# Designing a minibinder against universal stress protein

The target is a universal stress protein.

Target sequence: MSYQHLLVAVDGSPTADHAVNEATGLAQATGGRIRLLNVMDPLAHISGFERPEVYSQEVLPRLRQAGEALLHRTQERVAQSGVPVDTVLIENLDARVADLVVEHAKAWGADLIVLGTHGRRGLARVLMGSDAEQIARTAPVPVLLVRLPAGADGGAASA

Starting binder sequence: QSRRRFILNLPIRYPDGSPAEYEFIRIVDFPGEGEEEEEEEIEREFTPEEIVEVMEEFEELVEEEAQQ

Modelled complex:
């Protein structure tokens, strides 16, 4: 059975949560497992000329804690479905997010990468220069983009 | 080195009415060809097992094309 190692990128957004839910259903169907990956990017927002070590020493631990908390609560949700799941937090210091995702997919032996998106259909038209586009162009394995349809998060009020 | 992008679009709805829309993307290297997109669209209701089957069938076709 294909798709035994699903790498799912998460960031806590509704689009990423939707992608996790869809990946969980696929893993149940294949008997596969999920690895949840979060890329923590504290230095992408700090220029190389800024020097407040207090900022880095206080902000970095909080960002790490937030990423770990996100991965933990997402892992708990996936585990409720009986799917084997683990987590990885990657601290990005100087690389493109897409490169870190692709490198981890190779190292872990992923056979599918799952990403959430809001973009228009057609990767070439919508995702030029985005992380999802860069992942799809460089990944050694298939990439599944899961779109959050309009109203999916707002339609739950009537159920 | 040339690369071809194969895209399977699955604008599906589950039987409970929840929407799902998938783009399944496989990129392979081809000698002598530039980047191209080949898209296929299958619109119907799918179970997760059927989605896996369609993705597996699509990947087999991509691999056959890549070996030409």
């Amino acid at each position: 059975m294909s798709y035994q190692h699903l790498l799912v990128a998460v960031d806590g957004s509704p689009t990423a949560d939707h992608a996790v839910n869809e990946a969980t259903g696929l893993a149940q169907a294949t008997g596969g497992r999920i690895r949840l990956l979060n890329v923590m990017d504290p230095l992408a927002h700090i220029s190389g000329f800024e020097r407040p070590e207090v900022y880095s020493q206080e902000v970095l631990p909080r960002l790490r804690q937030a990423g770990e908390a996100l991965l933990h609560r997402t892992q708990e949700r996936v585990a409720q479905s009986g799917v084997p799941v683990d987590t990885v937090l990657i601290e990005n210091l100087d690389a493109r997010v897409a490169d870190l995702v692709v490198e981890h997919a190779k190292a872990w032996g992923a056979d599918l990468i799952v990403l959430g998106t809001h973009g228009r259909r057609g990767l070439a038209r919508v995702l030029m220069g985005s992380d999802a586009e860069q992942i799809a162009r460089t990944a050694p394995v298939p990439v599944l983009l899961v779109r959050l349809p309009a109203g999916a998060d707002g339609g739950a009020a009537s159920a | 080195q040339s690369r071809r992008r194969f895209i399977l679009n699955l604008p599906i709805r589950y039987p409970d009415g929840s929407p799902a829309e998938y783009e399944f993307i496989r990129i392979v290297d081809f000698p002598g060809e530039g980047e191209e997109e080949e898209e296929e669209e299958i619109e119907r209701e799918f179970t997760p097992e059927e989605i896996v089957e369609v993705m597996e069938e699509f990947e087999e076709l991509v691999e056959e094309e890549a070996q030409q």

All structures and binding effects here are computed rather than measured, so they may be mistaken.

## 1. Ile25Leu

What happens when Ile25, on the binder's second strand, becomes leucine?

Result: The mutant is expected to be a much weaker binder, so the starting design remains the baseline. Ile25 forms a backbone hydrogen bond with target Val143 and rests against target Leu123 and Leu145. With leucine, the binder cannot be placed reliably. Isoleucine's branching near the backbone favors strands and may support this pairing.

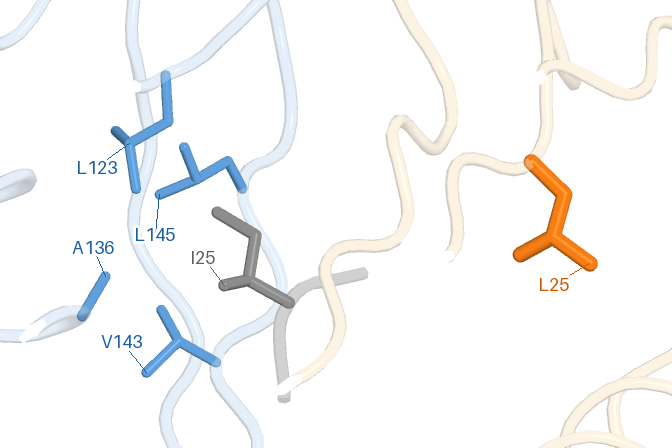
Ile25Leu overlaid on the baseline pose, with the old side chain gray, the new one orange, and target Leu123, Val143 and Leu145 blue. Each close-up shows one of several predicted models, with close polar atoms joined by dashes; the description keeps to bonds found in a majority of the models.

## 2. Ile7Val and Phe24Leu

How does the binder fare with smaller hydrophobic residues on its first and second strands?

Result: A much weaker binder is expected, and the baseline stays. Binder Ile7 has no consistent target contact, while Phe24 lies against target Tyr3, Leu112, Pro142 and Leu144. The mutant has no dependable bound arrangement, and the two effects cannot be separated.

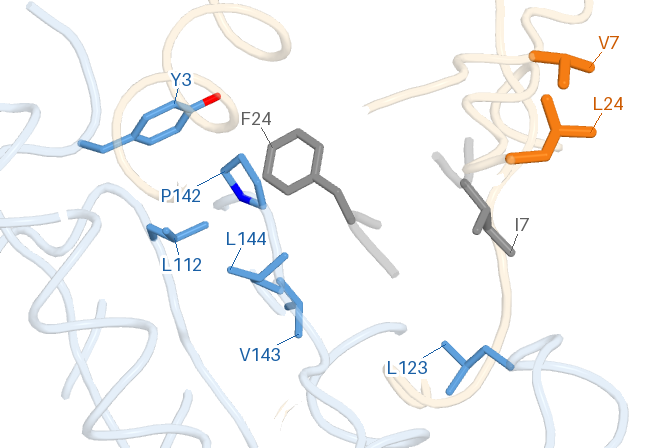
Ile7Val and Phe24Leu overlaid on the baseline pose, with target Tyr3, Leu112, Pro142 and Leu144.

## 3. Arg5Phe

What if an aromatic ring replaces Arg5 on the binder's first strand?

Result: This mutant is expected to bind much more weakly and is dropped. Arg5 touches target Leu123 and sits near the like-charged target Arg137. Phenylalanine removes that possible repulsion, yet no convincing complex emerges, suggesting that a flexible polar side chain suits this spot better.

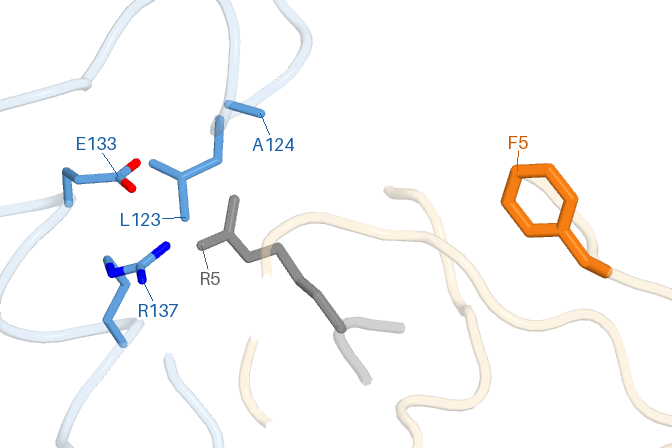
Arg5Phe overlaid on the baseline pose, with target Leu123, Glu133 and Arg137.

## 4. Glu37Asp and Glu56Gly

What comes of shortening one binder glutamate on the third strand and replacing another, in the helix, with glycine?

Result: The pair is expected to give a much weaker binder and is not kept. Glu37 only grazes target Ala124, but Glu56 hydrogen-bonds to target Ser2 and leans on target Tyr3. The mutant's placement is uncertain. Glycine removes a contacting side chain and tends to destabilize helices, making it the likelier cause.

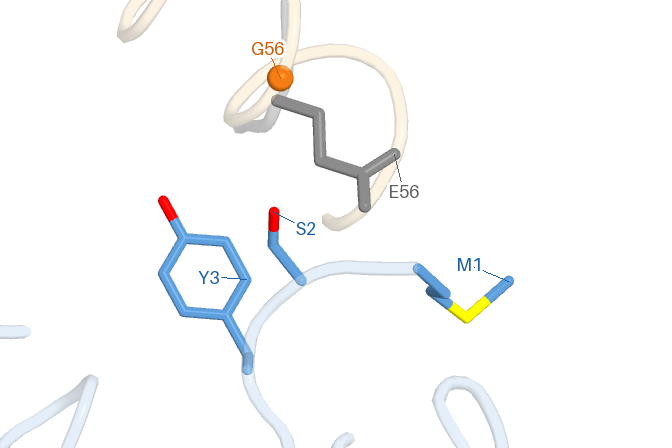
Glu56Gly beside target Met1, Ser2 and Tyr3.

## 5. Glu23Trp and Met55Ile

How do tryptophan on the binder's second strand and isoleucine in its helix perform?

Result: Expected binding is much weaker, leaving the baseline unchanged. Glu23 forms a salt bridge with target Arg147 and pairs with the backbone of target Leu145, while Met55 contacts target Tyr3. No reliable pose is found for the mutant. Losing the charge, adding bulk or replacing flexible methionine could each contribute.

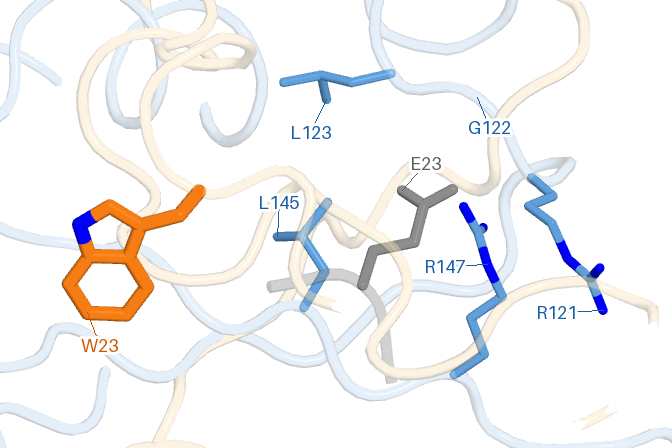
Glu23Trp overlaid on the baseline pose, with target Arg121, Leu145 and Arg147.

## 6. Arg26Tyr and Pro48Tyr

What do two tyrosines do, one on the binder's second strand and one in its helix?

Result: The mutant is expected to be a stronger binder and becomes the baseline. Binder position 26 trades contact with target Pro142 for Leu144. Where Pro48 only brushes the target's helix, Tyr48 covers its Gly25 and Leu26 and hydrogen-bonds to its Glu22. These additions may outweigh losses elsewhere, including binder Glu21's salt bridge to target Arg121, though neither tyrosine can be credited alone.

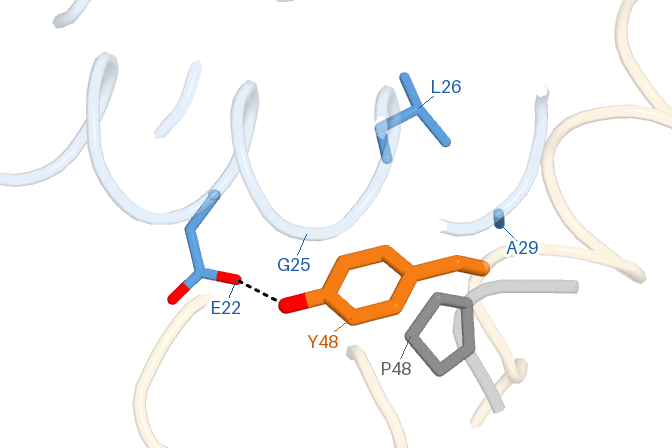
Pro48Tyr beside target Glu22, Gly25, Leu26 and Ala29.

## 7. Glu59Thr

What if Glu59 in the binder's helix becomes a small, neutral threonine?

Result: A stronger binder is expected, so Thr59 joins the baseline. Glu59 hydrogen-bonds to target Tyr3 and touches target Pro142, whereas threonine scarcely reaches Tyr3. Binder Tyr26 now hydrogen-bonds to that tyrosine and nestles against it and target Leu112. The shorter side chain may make room for this arrangement.

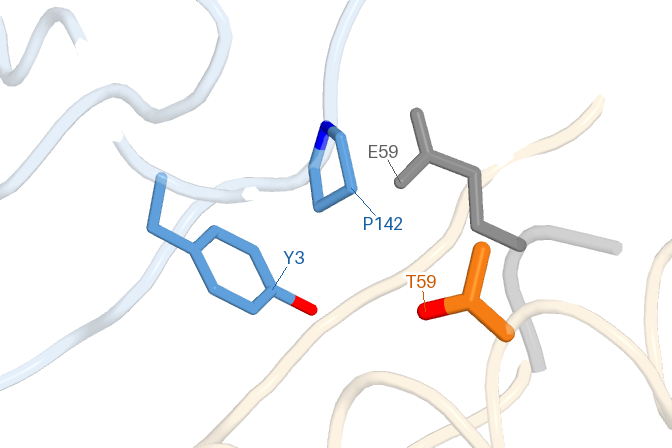
Glu59Thr with target Tyr3 and Pro142.

## 8. Phe24Arg and Tyr26Ile

How does the binder respond when two second-strand rings become arginine and isoleucine?

Result: It is expected to be a much weaker binder, and neither substitution is kept. In the baseline, Phe24 contacts target Glu22, Leu26, Leu144 and Val146, and Tyr26 contacts target Tyr3, Leu112, Pro142 and Leu144. The mutant cannot be positioned with confidence. Charge on this largely nonpolar surface may be costly, as may losing the rings.

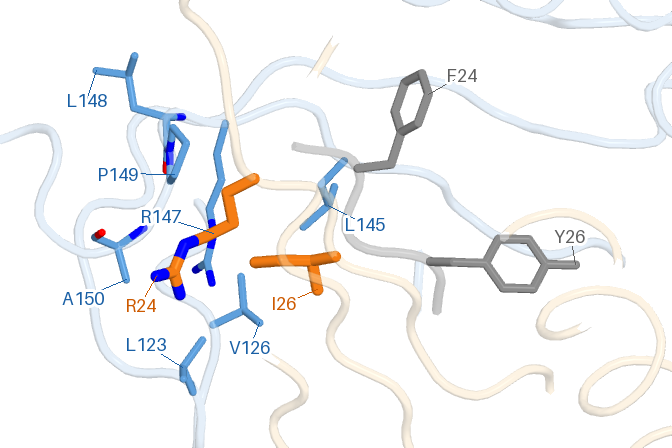
Phe24Arg and Tyr26Ile overlaid on the baseline pose, with target Leu123, Leu145 and Arg147.

## 9. Arg5Tyr and Ile51Val

What follows from tyrosine on the binder's first strand and valine in its helix?

Result: The baseline holds, as this is expected to be a much weaker binder. Arg5, which now forms a salt bridge with target Glu133, gives way to a ring against target Arg137. Val51 engages target Leu26 more than Ile51 does. The lost salt bridge may matter, and a poor fit for rings at position 5 would agree with Arg5Phe.

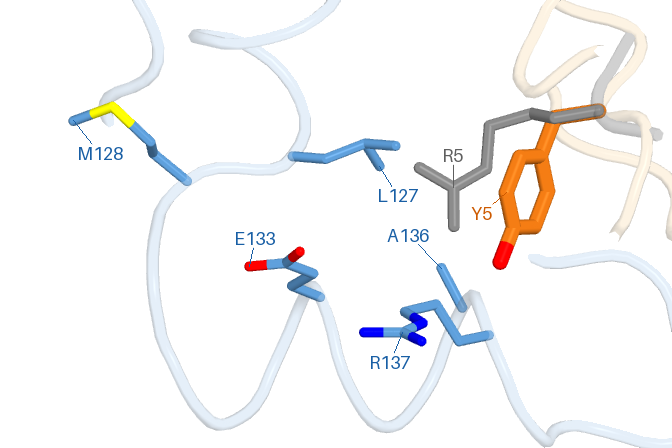
Arg5Tyr near target Met128, Glu133 and Arg137.

## 10. Ile12Val and Tyr26Arg

What if the binder takes valine on its first strand and returns to arginine at position 26?

Result: Much weaker binding is expected, so both are discarded. Ile12 touches target Glu22, and Tyr26 occupies the patch around target Tyr3 and Leu144. With no trustworthy mutant pose, the cause is unclear, but arginine plausibly suits that patch less well.

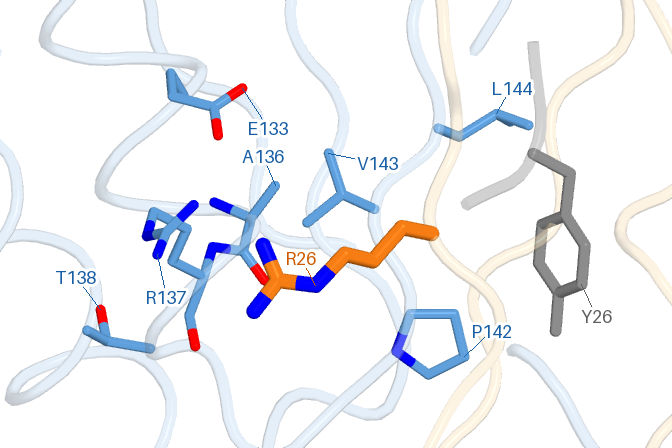
Tyr26Arg overlaid on the baseline pose, with target Arg137, Pro142 and Leu144.

## 11. Glu49Asp and Thr59Asp

How do two aspartates in the binder's helix fare?

Result: This mutant is expected to be a much weaker binder and is set aside. Asp49 nearly loses Glu49's contact with target Ala29. Asp59 hydrogen-bonds to target Tyr3, while binder Tyr26 loses its hold on that residue. This echoes Glu59, suggesting that an acid here competes for Tyr3, although Asp49 may also contribute.

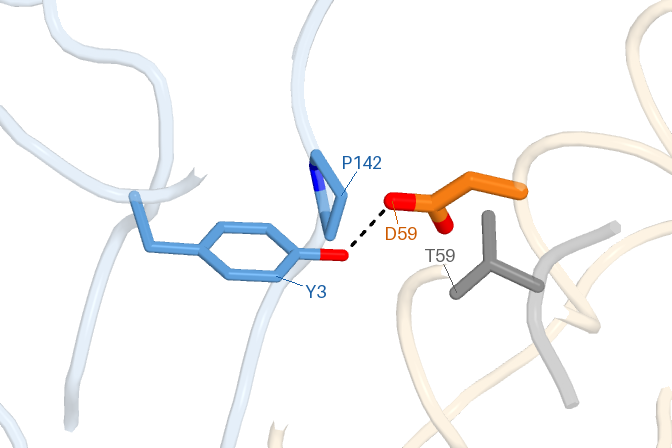
Thr59Asp with target Tyr3 and Pro142.

## 12. Tyr26Glu and Asp29Glu

What is the effect of two new glutamates on the binder's second strand?

Result: They are expected to make a much weaker binder, and the baseline stands. Asp29 only skims target Ala136 and Arg137, whereas Tyr26 sits against target Tyr3, Leu112, Pro142 and Leu144. No clear binding mode emerges, possibly because a carboxylate is a poor partner for those side chains.

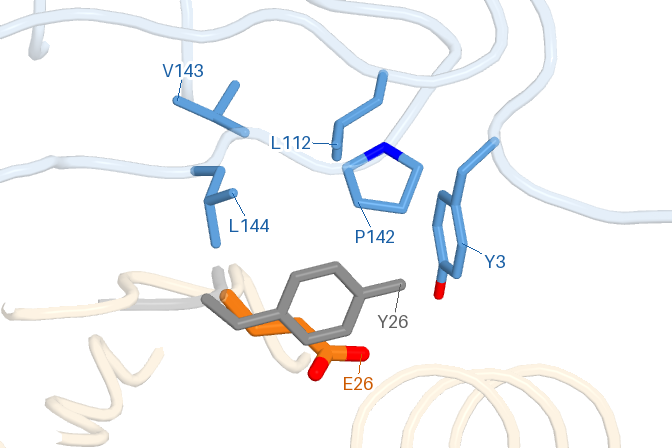
Tyr26Glu overlaid on the baseline pose, with target Tyr3, Leu112, Pro142 and Leu144.

## 13. Pro19Val

What happens when Pro19 on the binder's second strand becomes valine?

Result: The mutant is expected to be a stronger binder and is the new baseline. Proline makes no lasting contact, but valine meets target Pro149, and the pose shifts. Binder Glu21 gains a backbone hydrogen bond with target Arg147, and binder Tyr22 hydrogen-bonds to target Glu22. Some first-strand contacts disappear, including binder Arg5's salt bridge. Valine's preference for strands may help extend the backbone pairing.

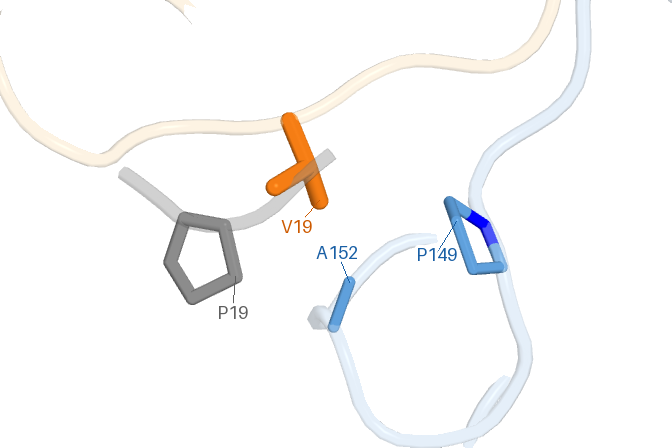
Pro19Val, with the old binder overlaid on the new pose, near target Pro149 and Ala152.

## 14. Tyr14Arg

What does a positive charge do at position 14 on the binder's first strand?

Result: A much weaker binder is expected, so tyrosine stays. Tyr14 both hydrogen-bonds to target Glu22 and lies against it. Arginine offers a salt bridge instead, and binder Val19 loses contact with target Pro149. The charge pair apparently cannot replace the ring's fit.

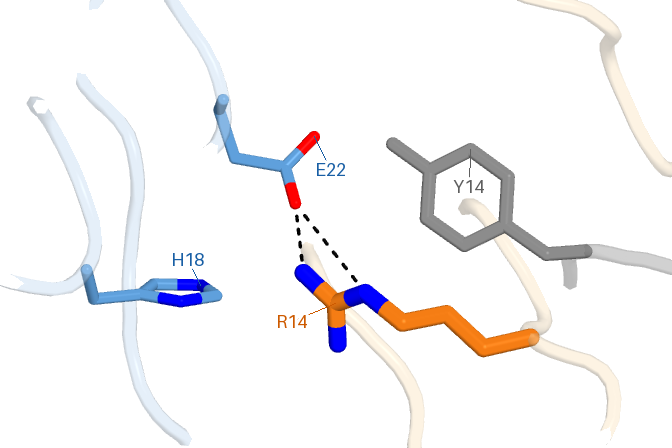
Tyr14Arg beside target His18 and Glu22.

## 15. Arg3Leu and Phe24Leu

How do leucines on the binder's first and second strands perform?

Result: Together they are expected to give a stronger binder, and both enter the baseline. Leu3 gives up Arg3's hydrogen bond to the backbone of target Arg137. Leu24 retains target Pro142 and Leu144 but leaves Tyr3 and Leu112. Meanwhile, binder Met55 reaches target Leu112, and binder Arg5 regains target Glu133, which may compensate. Phe24Leu also appears in mutant 2, so its partner substitution or the surrounding design seems to matter.

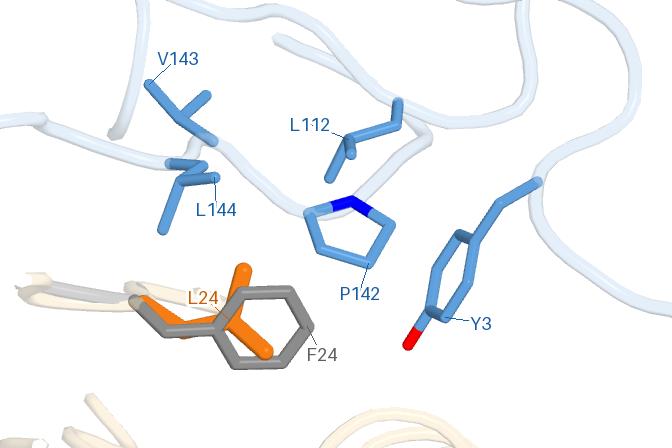
Phe24Leu with target Tyr3, Leu112, Pro142 and Leu144.

## 16. Tyr14Arg and Ile27Thr

What if arginine at binder position 14 comes with threonine on the second strand?

Result: This is expected to be a weaker binder and is not adopted. Arg14 again swaps tyrosine's contacts with target Glu22 for a salt bridge. Ile27 rests on target Ala136 and Arg137; threonine keeps the latter contact and hydrogen-bonds to the backbone of Ala136.

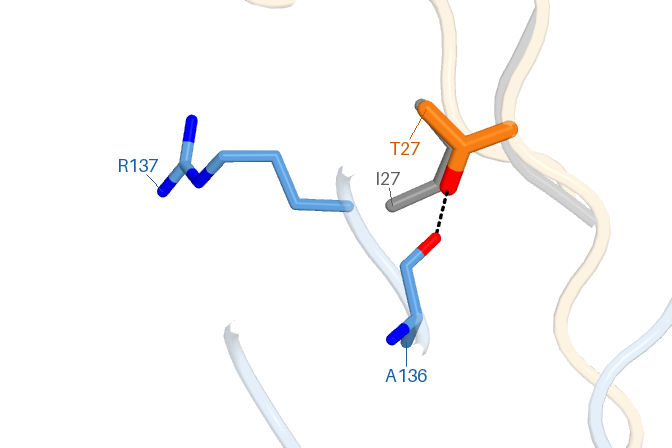
Ile27Thr beside target Ala136 and Arg137.

## 17. Tyr14Arg

How does the binder's Tyr14Arg substitution fare alone on this baseline?

Result: The mutant is expected to be a much weaker binder, and Tyr14 remains. The salt bridge to target Glu22 forms, but the ring contact goes, as does binder Glu56's hydrogen bond to target Tyr3. Comparison with mutant 16 suggests that Thr27 softens the penalty.

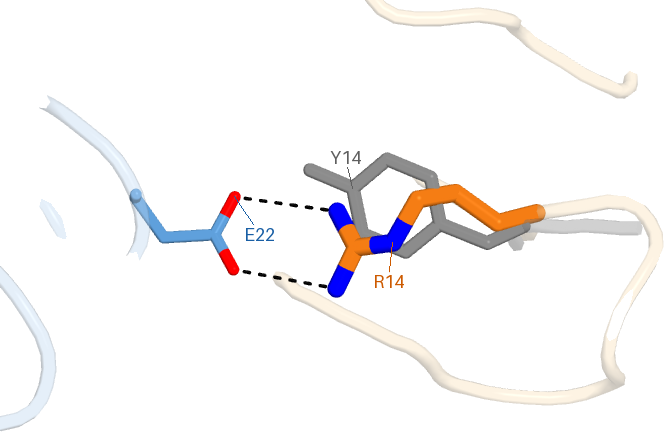
Tyr14Arg with target Glu22.

## 18. Glu21Asp and Tyr22Val

What comes of shrinking two neighbors on the binder's second strand?

Result: Much weaker binding is expected, and the baseline is retained. Asp21 keeps the backbone bond to target Arg147 and adds a salt bridge to target Arg121, but loses target Pro149. Val22 still touches target Leu144 and Val146, yet lacks tyrosine's reach to target Glu22 and Leu26. These losses may outweigh the new charge pair.

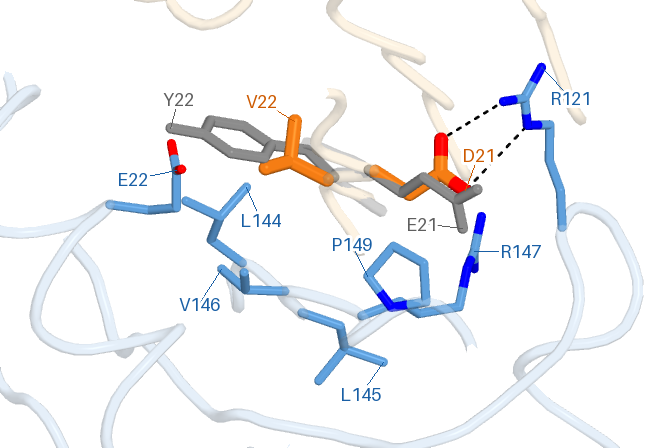
Glu21Asp and Tyr22Val with target Glu22, Arg121, Leu144, Val146 and Arg147.

## The final design and what the target wants

The best design is mutant 15, carrying Arg3Leu, Pro19Val, Phe24Leu, Arg26Tyr, Pro48Tyr and Glu59Thr. It is expected to be a much stronger binder than the starting design, and its interface is modelled with confidence.

Final binder sequence: QSLRRFILNLPIRYPDGSVAEYELIYIVDFPGEGEEEEEEEIEREFTYEEIVEVMEEFTELVEEEAQQ

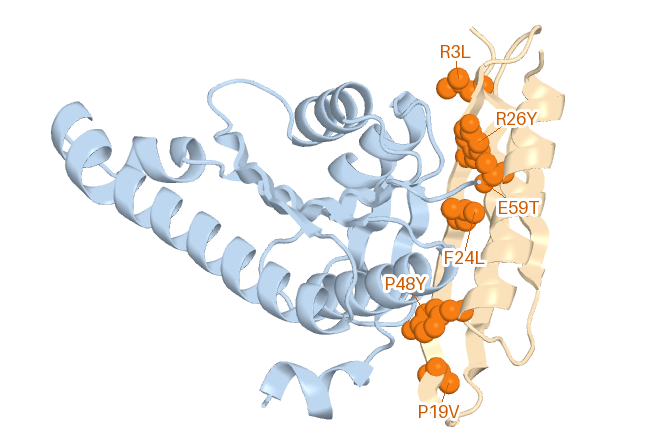
The final complex, with the target pale blue, the binder pale orange and the substituted side chains as orange spheres.

The predictions favor a binder strand whose positions 21, 23 and 25 pair with the backbone of target Arg147, Leu145 and Val143. Valine is preferred to proline at 19, and isoleucine to leucine at 25. Binder Leu24 and Tyr26 cover nonpolar surface around target Pro142. Complementary charges flank this region: binder Glu23 meets target Arg120 and Arg147, and binder Arg5 meets target Glu133.

They also favor tyrosines at binder positions 14, 22 and 48, each combining close contact with a hydrogen bond to target Glu22. In the binder's helix, Met55, Glu56 and a small, neutral Thr59 gather around target Tyr3.

The clearest changes to avoid are Tyr14Arg, Ile25Leu and an aromatic ring at binder position 5. Paired substitutions argue less directly against charges at 24 or 26, valine at 22, tryptophan at 23 and glycine at 56. On this target, a new salt bridge is not predicted to repay the loss of a well-placed tyrosine.